Design review of a minibinder against a rubrerythrin domain protein

The target is a rubrerythrin diiron-binding domain-containing protein from Eubacteriales.

Target sequence: MAYNVADIIEKAVNIAVRRRVVYQKIGQDKGDILSIKILTKVLNKEVNKTIEYYETLLNLVNDRDFEEIDFSIYDKISFLINDFNNRINTENVRNARELLNFSLEMEKAVYSLFLDIQGRFVKTGDDVRTNTYRILTDIIENKAKHIEMLEQLRE

Starting binder sequence: SRLAAQADARGDLDDEDLVDILADAMDSFPDDEFEAFLRALFSFAAPGDGDGEITEEAFEAFAESDDSPVVADLVELFRAYLRSKRR

Here is the predicted structure of the unmutated complex.
């Protein structure tokens, strides 16, 4: 079975959807703390923008031929995504500062995941000239921008 | 201002009104000015071992320290919210 970067983007959408559920639950459970209610709403608005961005990338991949991904790389990616999802923990979020730190750590984990995916994709110098590499680079840069924004909120 | 108009249209502001107005404003303000307001808001919301409530004292200090038009608009919204909560 042949896989391409669309399969990776679909996994990224699944991670973003899970983040949306987590933030919504925190906002419901701690909704009497106004700062948490505000931050969860803001974070989910950014998550929705991220999902829309990923859907735009999926349309680009669906409209063009993209390089196949080695099945062994896909197994490694699936393992990393599953490990990431198993590390999600919300019971220590008591205030807005802790929610911001949790969100930043999740974003950094996703960023590191995509860096690892890109590094595993590149086998030769020709791989950095592929459309797959360009899409992965775009996702990595988008995530770095979101991390920078969260770092500035933390101060 | 746009945020003040939204506040006036709603009358008394509850927590959900404030959250909805702020969430919509994210698309309208430059990220760095809105981020500065949110940073100050979170500084108010986590005073030591408190429950994350925003105190009037911390808010008044922030409101006096920043006079950008976007922050001023956000400050007016938050003042309207605080007035509604005092009733």
């Amino acid at each position: 079975m042949a896989y391409n970067v669309a399969d990776i983007i679909e996994k990224a959408v699944n991670i973003a959807v899970r983040r949306r559920v987590v933030y919504q639950k925190i906002g419901q459970d701690k909704g009497d703390i106004l700062s948490i209610k505000i931050l969860t709403k803001v974070l989910n608005k950014e998550v929705n923008k991220t999902i829309e961005y990923y859907e735009t990338l999926l349309n680009l991949v669906n409209d063009r031929d993209f390089e196949e991904i080695d099945f062994s790389i896909y197994d490694k990616i699936s393992f990393l995504i599953n490990d990431f999802n198993n590390r999600i923990n919300t019971e220590n979020v008591r205030n807005a500062r802790e929610l911001l730190n949790f969100s930043l750590e999740m974003e950094k984990a996703v960023y590191s995941l995509f860096l690892d995916i890109q590094g595993r994709f590149v086998k030769t110098g020709d791989d950095v000239r592929t459309n797959t590499y360009r899409i992965l680079t775009d996702i990595i840069e988008n995530k770095a921008k979101h991390i920078e924004m969260l770092e500035q909120l933390r101060e | 201002s746009r945020l003040a108009a939204q506040a006036d249209a709603r009358g008394d502001l509850d927590d959900e009104d404030l959250v909805d107005i702020l969430a919509d404003a994210m698309d309208s303000f430059p990220d760095d000015e809105f981020e500065a307001f949110l940073r100050a808001l979170f500084s108010f919301a986590a005073p030591g071992d408190g429950d994350g409530e925003i105190t009037e004292e911390a808010f008044e200090a922030f409101a006096e320290s920043d006079d950008s038009p976007v922050v001023a608009d956000l400050v007016e919204l938050f003042r309207a919210y605080l007035r509604s909560k005092r009733r």

All structures and binding outcomes here are computed predictions, and none has been checked by experiment.

Round 1 mutates binder Leu38, which rests against target Val42, to Ser. Predicted binding is improved, and this variant becomes the parent sequence. Ser38 only grazes target Val42 and Glu46, and binder Val19 loses its contact with target Ile38. A small polar group may sit more comfortably than leucine beside the charged glutamate.

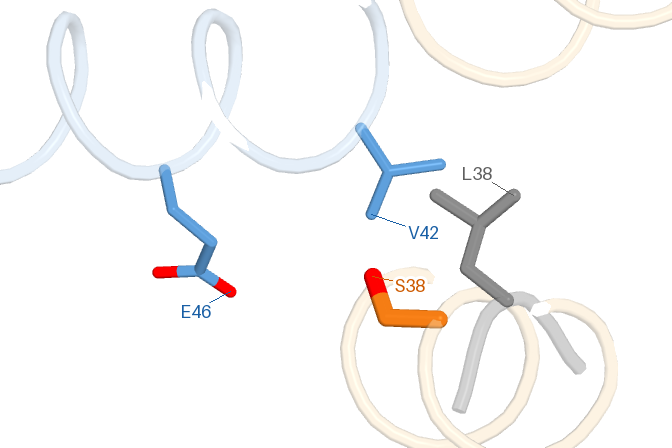
Leu38 to Ser near target Val42 and Glu46, with the old binder overlaid on the new pose, the old side chain gray, the new one orange and target residues blue. Each close-up shows one of several predicted models, with close polar atoms joined by dashes; the discussion ignores those that don't recur across predictions.

Round 2 changes Gly50, a binder loop residue with no stable target contact, to Asp. Computed binding stays about level, so the parent sequence is kept. The aspartate just brushes target Asn95, apparently too lightly to matter.

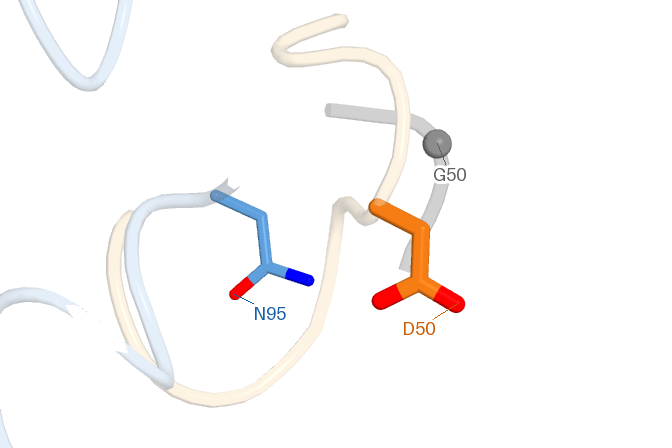
Gly50 to Asp, with target Asn95.

In round 3, binder Phe42 becomes Met. Its ring lies among target Leu39, Val42, Leu43, Leu100 and Leu153. The variant ranks higher, and the mutation is carried forward. Met42 keeps target Leu39, Val42 and Leu153 and reaches Glu46, Met149 and Leu150. Binder Ser38 gains a hydrogen bond to target Glu46, and binder Ala46 meets target Leu100. A flexible hydrophobic chain probably fits this patch better than a rigid ring, letting its neighbors settle.

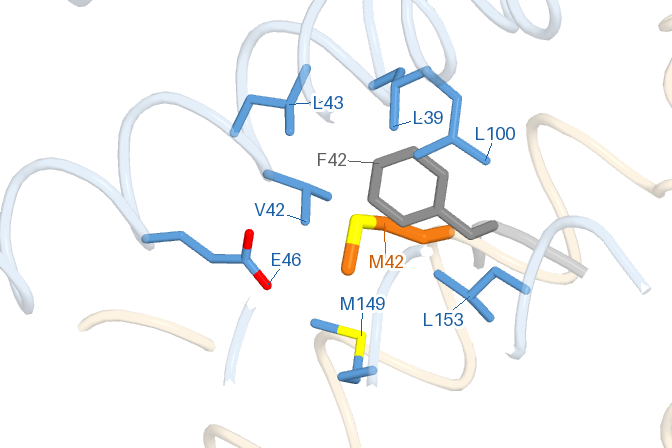
Phe42 to Met among target Leu39, Val42, Leu100, Met149 and Leu153.

Round 4 combines three binder mutations: Phe29 to Tyr, Ala45 to Lys and Pro47 to Val. Ala45 sits against target Ile38, while Phe29 and Pro47 skim target Lys49 and Arg97, respectively. Computed binding drops sharply, and the set is discarded. None of the new residues holds a contact, and binder Ala46 leaves target Ala96 and Leu100. A charge beside hydrophobic surface is a plausible cause, though the three effects cannot be separated.

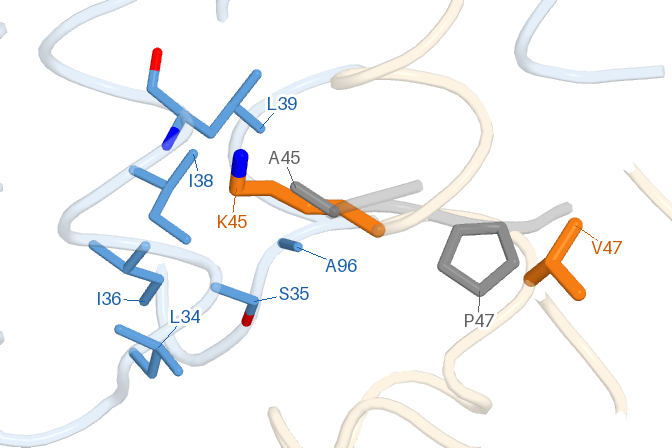
Ala45 to Lys and Pro47 to Val near target Ser35, Ile38, Leu39 and Ala96.

Round 5 takes binder Phe44 to Ile and Ala45 to Gln. Both old residues touch target Ile38, the phenylalanine only faintly. By the model, this pair is less likely to bind, so the parent sequence stands. The binder shifts on the target, with Gln45 against target Ser35 and Ile44 making no lasting contact. Binder Leu41 and Met42 leave target Val42, and the Ser38 hydrogen bond breaks. That displacement may explain the decline, and either mutation could drive it.

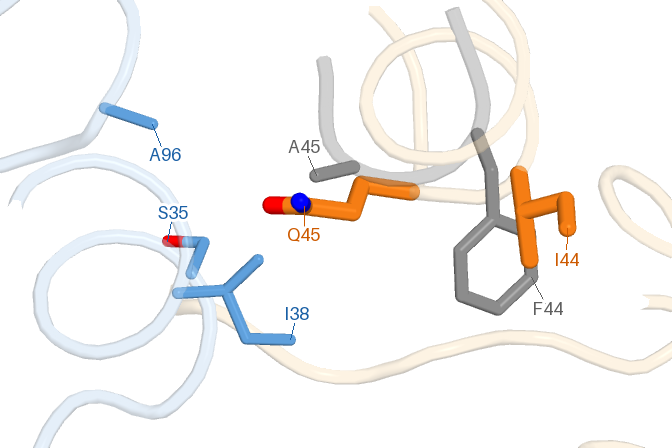
Ala45 to Gln and Phe44 to Ile near target Ser35, Ile38 and Ala96, with the old binder overlaid on the new pose.

Round 6 replaces binder Gly48, whose backbone hydrogen bonds to target Arg97, with Asp. Predicted binding is reduced, and glycine stays. Asp48 forms a salt bridge with that arginine, but binder Ser38 and Met42 lose target Glu46, and binder Ile54 loses target Ser35. The new charge pair seems not to repay the disturbance elsewhere.

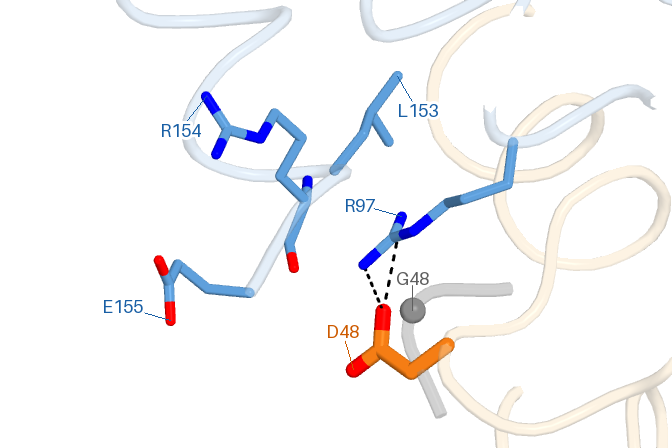
Gly48 to Asp, with target Arg97, Leu153, Arg154 and Glu155.

In round 7, binder Ser38, the hydrogen bond partner of target Glu46, becomes Arg. The variant ranks far lower and is set aside. Arg38 makes a salt bridge to the glutamate and lies along target Val42 and Met149, yet binder Ala46 comes away from target Ala96 and Leu100. Accommodating the long charged chain may unseat the far end of the same binder helix.

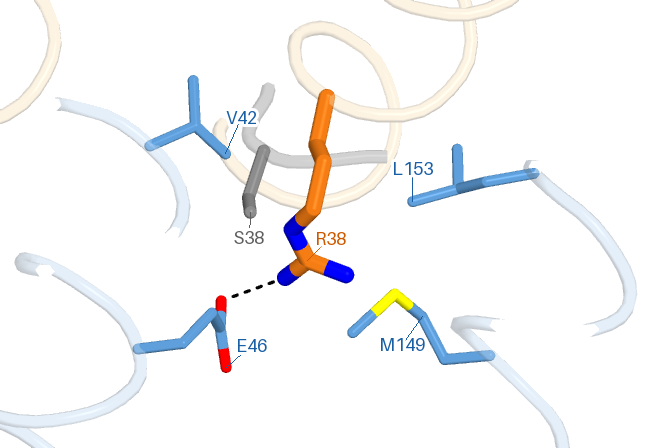
Ser38 to Arg beside target Val42, Glu46, Met149 and Leu153.

Round 8 mutates binder Ala46, which nestles against target Ala96 and Leu100, to Gln. Computed binding goes down steeply, so alanine is retained. Gln46 still touches target Leu100 and hydrogen bonds to the backbone of target Leu153, but binder Gly48 loses its bond to target Arg97 and binder Ile54 leaves target Ser35. The site probably has too little room for a larger polar residue without moving the adjoining loop.

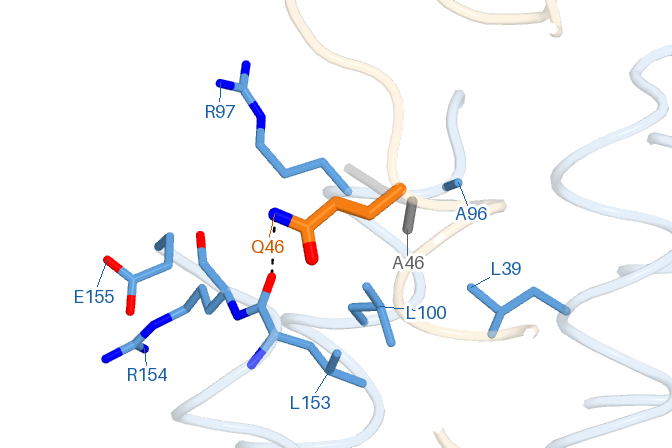
Ala46 to Gln among target Ala96, Arg97, Leu100 and Leu153.

Round 9 changes binder Ala23 to Met, Ala45 to Pro and Ile54 to Lys. Ala23 grazes target Lys45, Ala45 contacts target Ile38, and Ile54 covers target Leu34 and Ser35. The combination ranks lower and is dropped. Met23 reaches target Lys41, but Pro45 and Lys54 hold no contacts, and binder Ala46 loses target Ala96 and Leu100. Proline may distort the helix, and lysine is a poor substitute for a hydrophobic contact, but neither is tested alone.

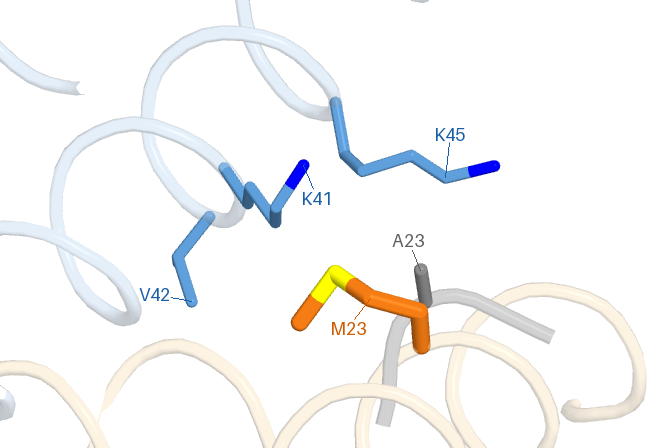
Ala23 to Met, with target Lys41, Val42 and Lys45.

Round 10 pairs binder Pro47 to Arg with Gly50 to Asp. The proline lightly touches target Arg97, and the glycine backbone now hydrogen bonds to it. Computed binding goes up, and both mutations enter the parent sequence. Arg47 has no stable partner, and Asp50 only skims target Asn95. Binder Ala45 gains target Ser35, while the Ser38 hydrogen bond and the Ala46 packing disappear. These contacts do not explain the gain. Asp50 alone was neutral in an earlier parent sequence, so Arg47, the pairing or the changed background could be responsible.

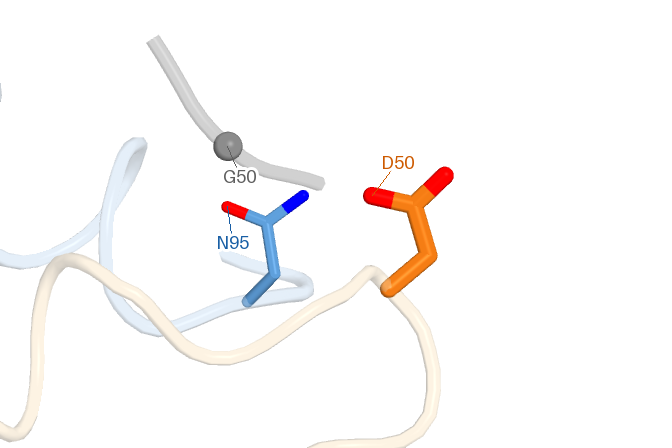
Gly50 to Asp near target Asn95, with the old binder overlaid on the new pose.

In round 11, binder Met26, lying across target Val42 and Lys45, becomes Ile. Predicted binding is greatly reduced, and methionine stays. Ile26 keeps both contacts and adds target Lys41, but binder Asp27 loses its salt bridge to target Lys45. Branching close to the backbone may fit poorly here, although the contact changes look small for so large an effect.

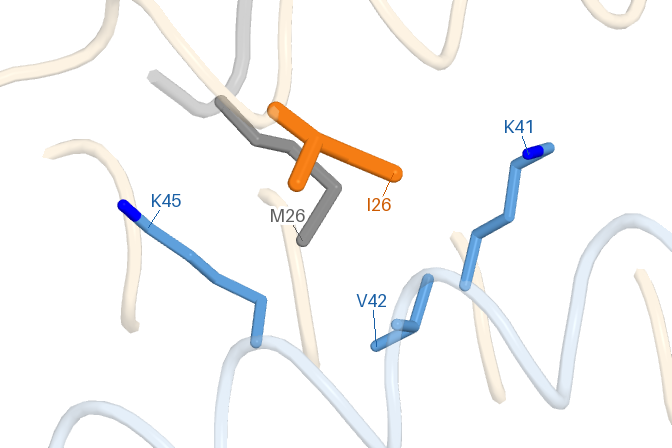
Met26 to Ile against target Lys41, Val42 and Lys45.

Round 12 takes binder Ala45, now touching target Ser35, to Leu. The model finds this variant more likely to bind, and it becomes the parent sequence. Leu45 spans target Ser35, Ile38 and Leu39. Binder Met42 also gains target Leu100, and the backbone of binder Asp50 bonds to target Asn95. Leucine likely fills hydrophobic space that alanine leaves open and that lysine, glutamine and proline did not engage in the same way.

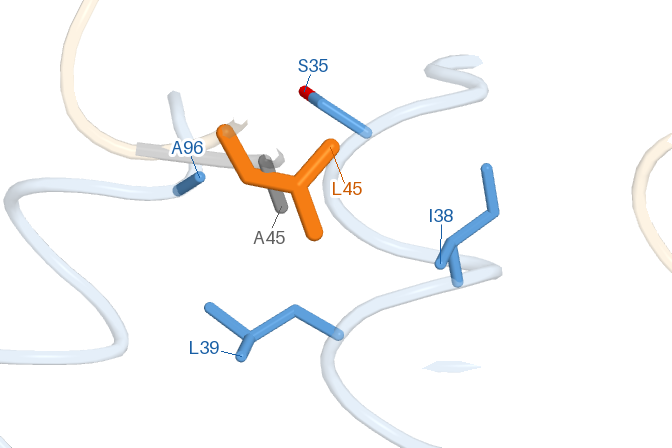
Ala45 to Leu among target Ser35, Ile38, Leu39 and Ala96.

Round 13 mutates binder Ala23, currently without a lasting contact, to Asp. Predicted binding is essentially unchanged, and the parent sequence is kept. Asp23 leans on target Lys41 and forms a salt bridge with target Lys45. The attraction may be offset by the cost of taking water away from the charges.

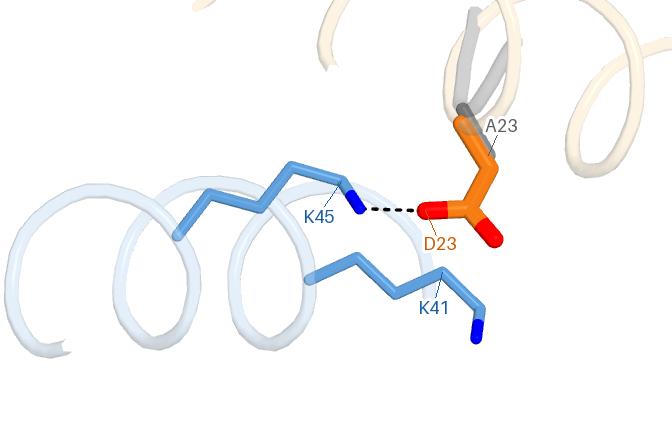
Ala23 to Asp, with target Lys41 and Lys45.

Round 14 changes two binder loop residues, Gly48 to Trp and Gly52 to Leu. Their backbones hydrogen bond to target Arg97 and Ser35, respectively. The variant ranks about the same and is not adopted. Trp48 lies against target Leu34 and Ser35, while Leu52 finds no partner. Both backbone bonds go, as do the links from binder Asp50 to target Asn95 and Arg97. New packing and a restored Ser38 hydrogen bond may balance those losses.

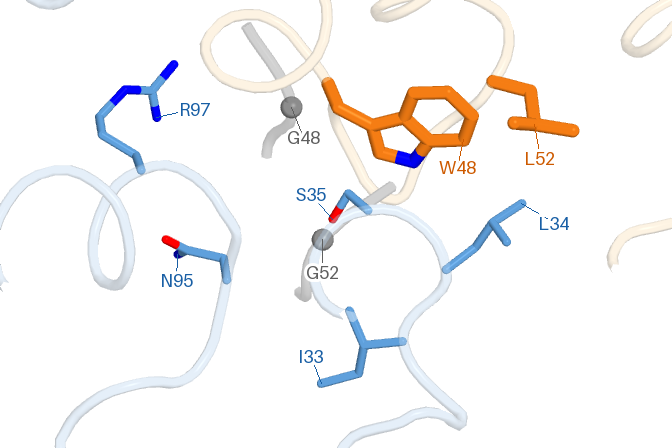
Gly48 to Trp and Gly52 to Leu near target Leu34, Ser35, Asn95 and Arg97.

In round 15, binder Asp31, which forms a salt bridge with target Lys49, becomes Thr. Computed binding hardly moves, and aspartate remains. Thr31 keeps only a glancing contact with the lysine, suggesting that this salt bridge contributes little.

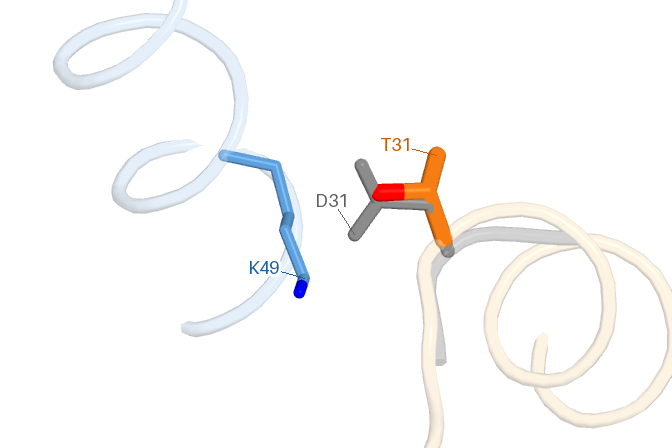
Asp31 to Thr beside target Lys49.

Round 16 combines binder Asp27 to Gln with Met42 to Leu. Asp27 pairs with the charge of target Lys45, and Met42 contacts target Leu39, Val42, Leu100, Met149 and Leu153. By the model, the result is much less likely to bind, and neither mutation is kept. Gln27 loses the salt bridge, and Leu42 no longer reaches target Met149. Either loss could matter, and the same salt bridge was also missing in round 11.

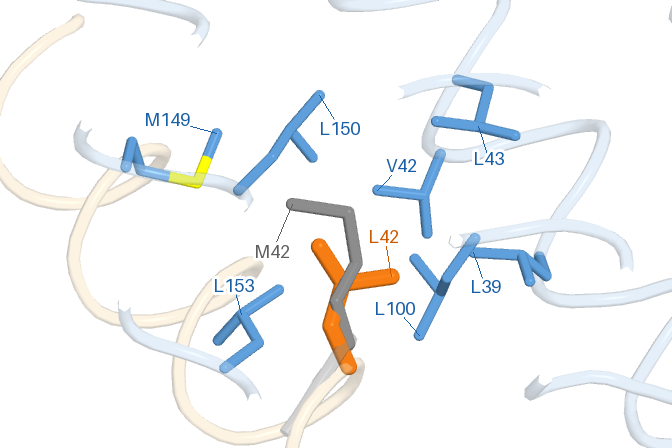
Met42 to Leu among target Leu39, Val42, Leu100, Met149 and Leu153.

Round 17 mutates binder Ala23 to Asp, Leu45 to Phe and Phe59 to Val. Of these, only Leu45 has stable contacts, with target Ser35, Ile38 and Leu39. Predicted binding improves, and all three are carried forward. Phe45 covers the same residues, Asp23 engages target Lys41 and Lys45, and Val59 stays off the interface. Binder Ser38 regains target Glu46 and binder Met42 adds target Leu43, though binder Leu18 and Leu41 lose packing. The ring may fill its site more fully, since Asp23 alone was neutral, but its effect is not isolated.

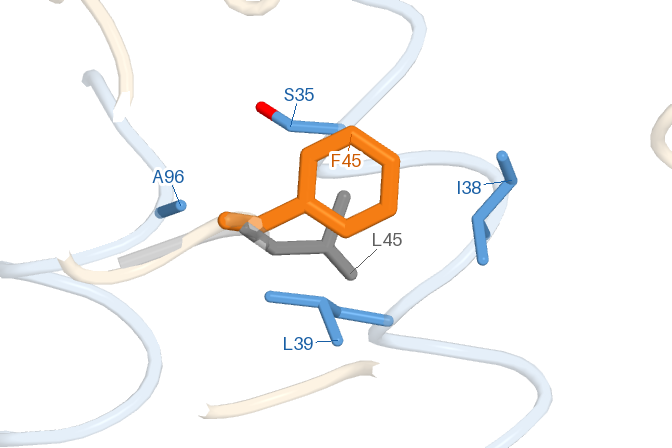
Leu45 to Phe against target Ser35, Ile38, Leu39 and Ala96.

Round 18 replaces binder Ser38, again hydrogen bonded to target Glu46, with Tyr. The ranking is about level, so serine stays. Tyr38 touches target Val42, Leu43, Glu46, His146 and Met149 and hydrogen bonds to the histidine, while binder Met42 gives up target Met149. The ring may partly be taking over its neighbor's surface. Evidently size alone does not explain why leucine and arginine fared worse here.

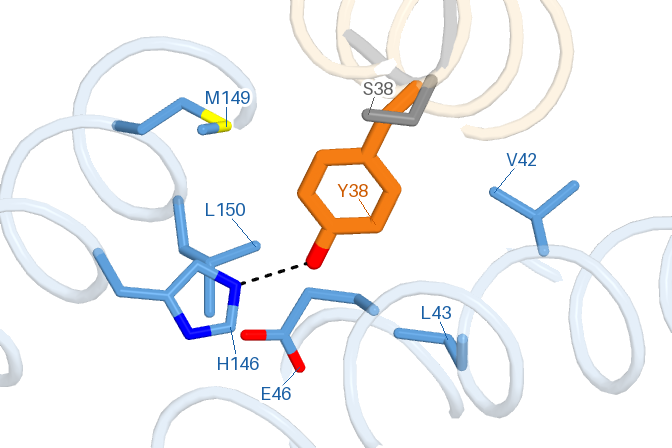
Ser38 to Tyr among target Val42, Leu43, Glu46, His146 and Met149.

The best design overall comes from round 17. It ranks far above the start, its interface is predicted with confidence, and it carries Ala23 to Asp, Leu38 to Ser, Phe42 to Met, Ala45 to Phe, Pro47 to Arg, Gly50 to Asp and Phe59 to Val.

Final binder sequence: SRLAAQADARGDLDDEDLVDILDDAMDSFPDDEFEAFSRALMSFFARGDDDGEITEEAVEAFAESDDSPVVADLVELFRAYLRSKRR

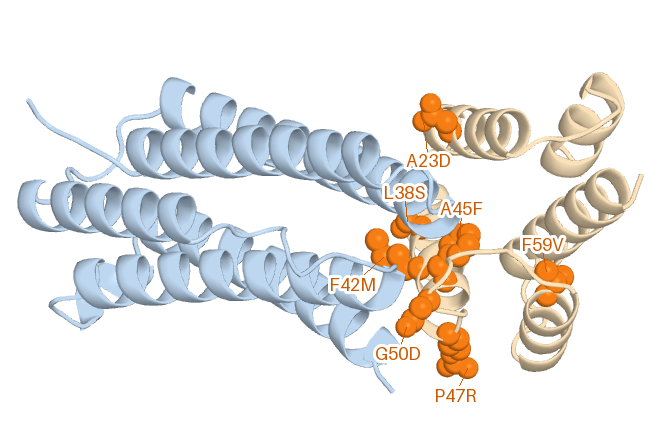
The whole final complex, with the target pale blue, the binder pale orange and side chains that differ from the start as orange spheres.

The predictions favor a hydrophobic center with carefully matched shapes. Binder position 42 does best with methionine, reaching target Leu43, Leu100, Met149 and Leu153. Position 45 suits leucine or phenylalanine against target Ser35, Ile38 and Leu39. Position 26 prefers methionine to isoleucine over target Val42 and Lys45, and position 46 prefers a small alanine to glutamine. At position 38, beside target Glu46, serine and tyrosine serve about equally, while leucine and especially arginine rank lower.

Around that center, the favored design sets acidic residues opposite target Lys45 and Lys49. Binder Asp27 looks the most worth preserving, though it is never changed alone, whereas Asp23 and Asp31 individually make little computed difference. The binder loop meets target Ser35, Asn95 and Arg97 through Gly48, Asp50 and Gly52, and covers target Leu34 with Ile54. The predictions argue against aspartate at binder position 48 and, with less certainty because other mutations came along, against lysine, glutamine or proline at position 45. An added salt bridge or hydrogen bond is not enough to raise predicted binding, particularly when it disturbs the contacts around it.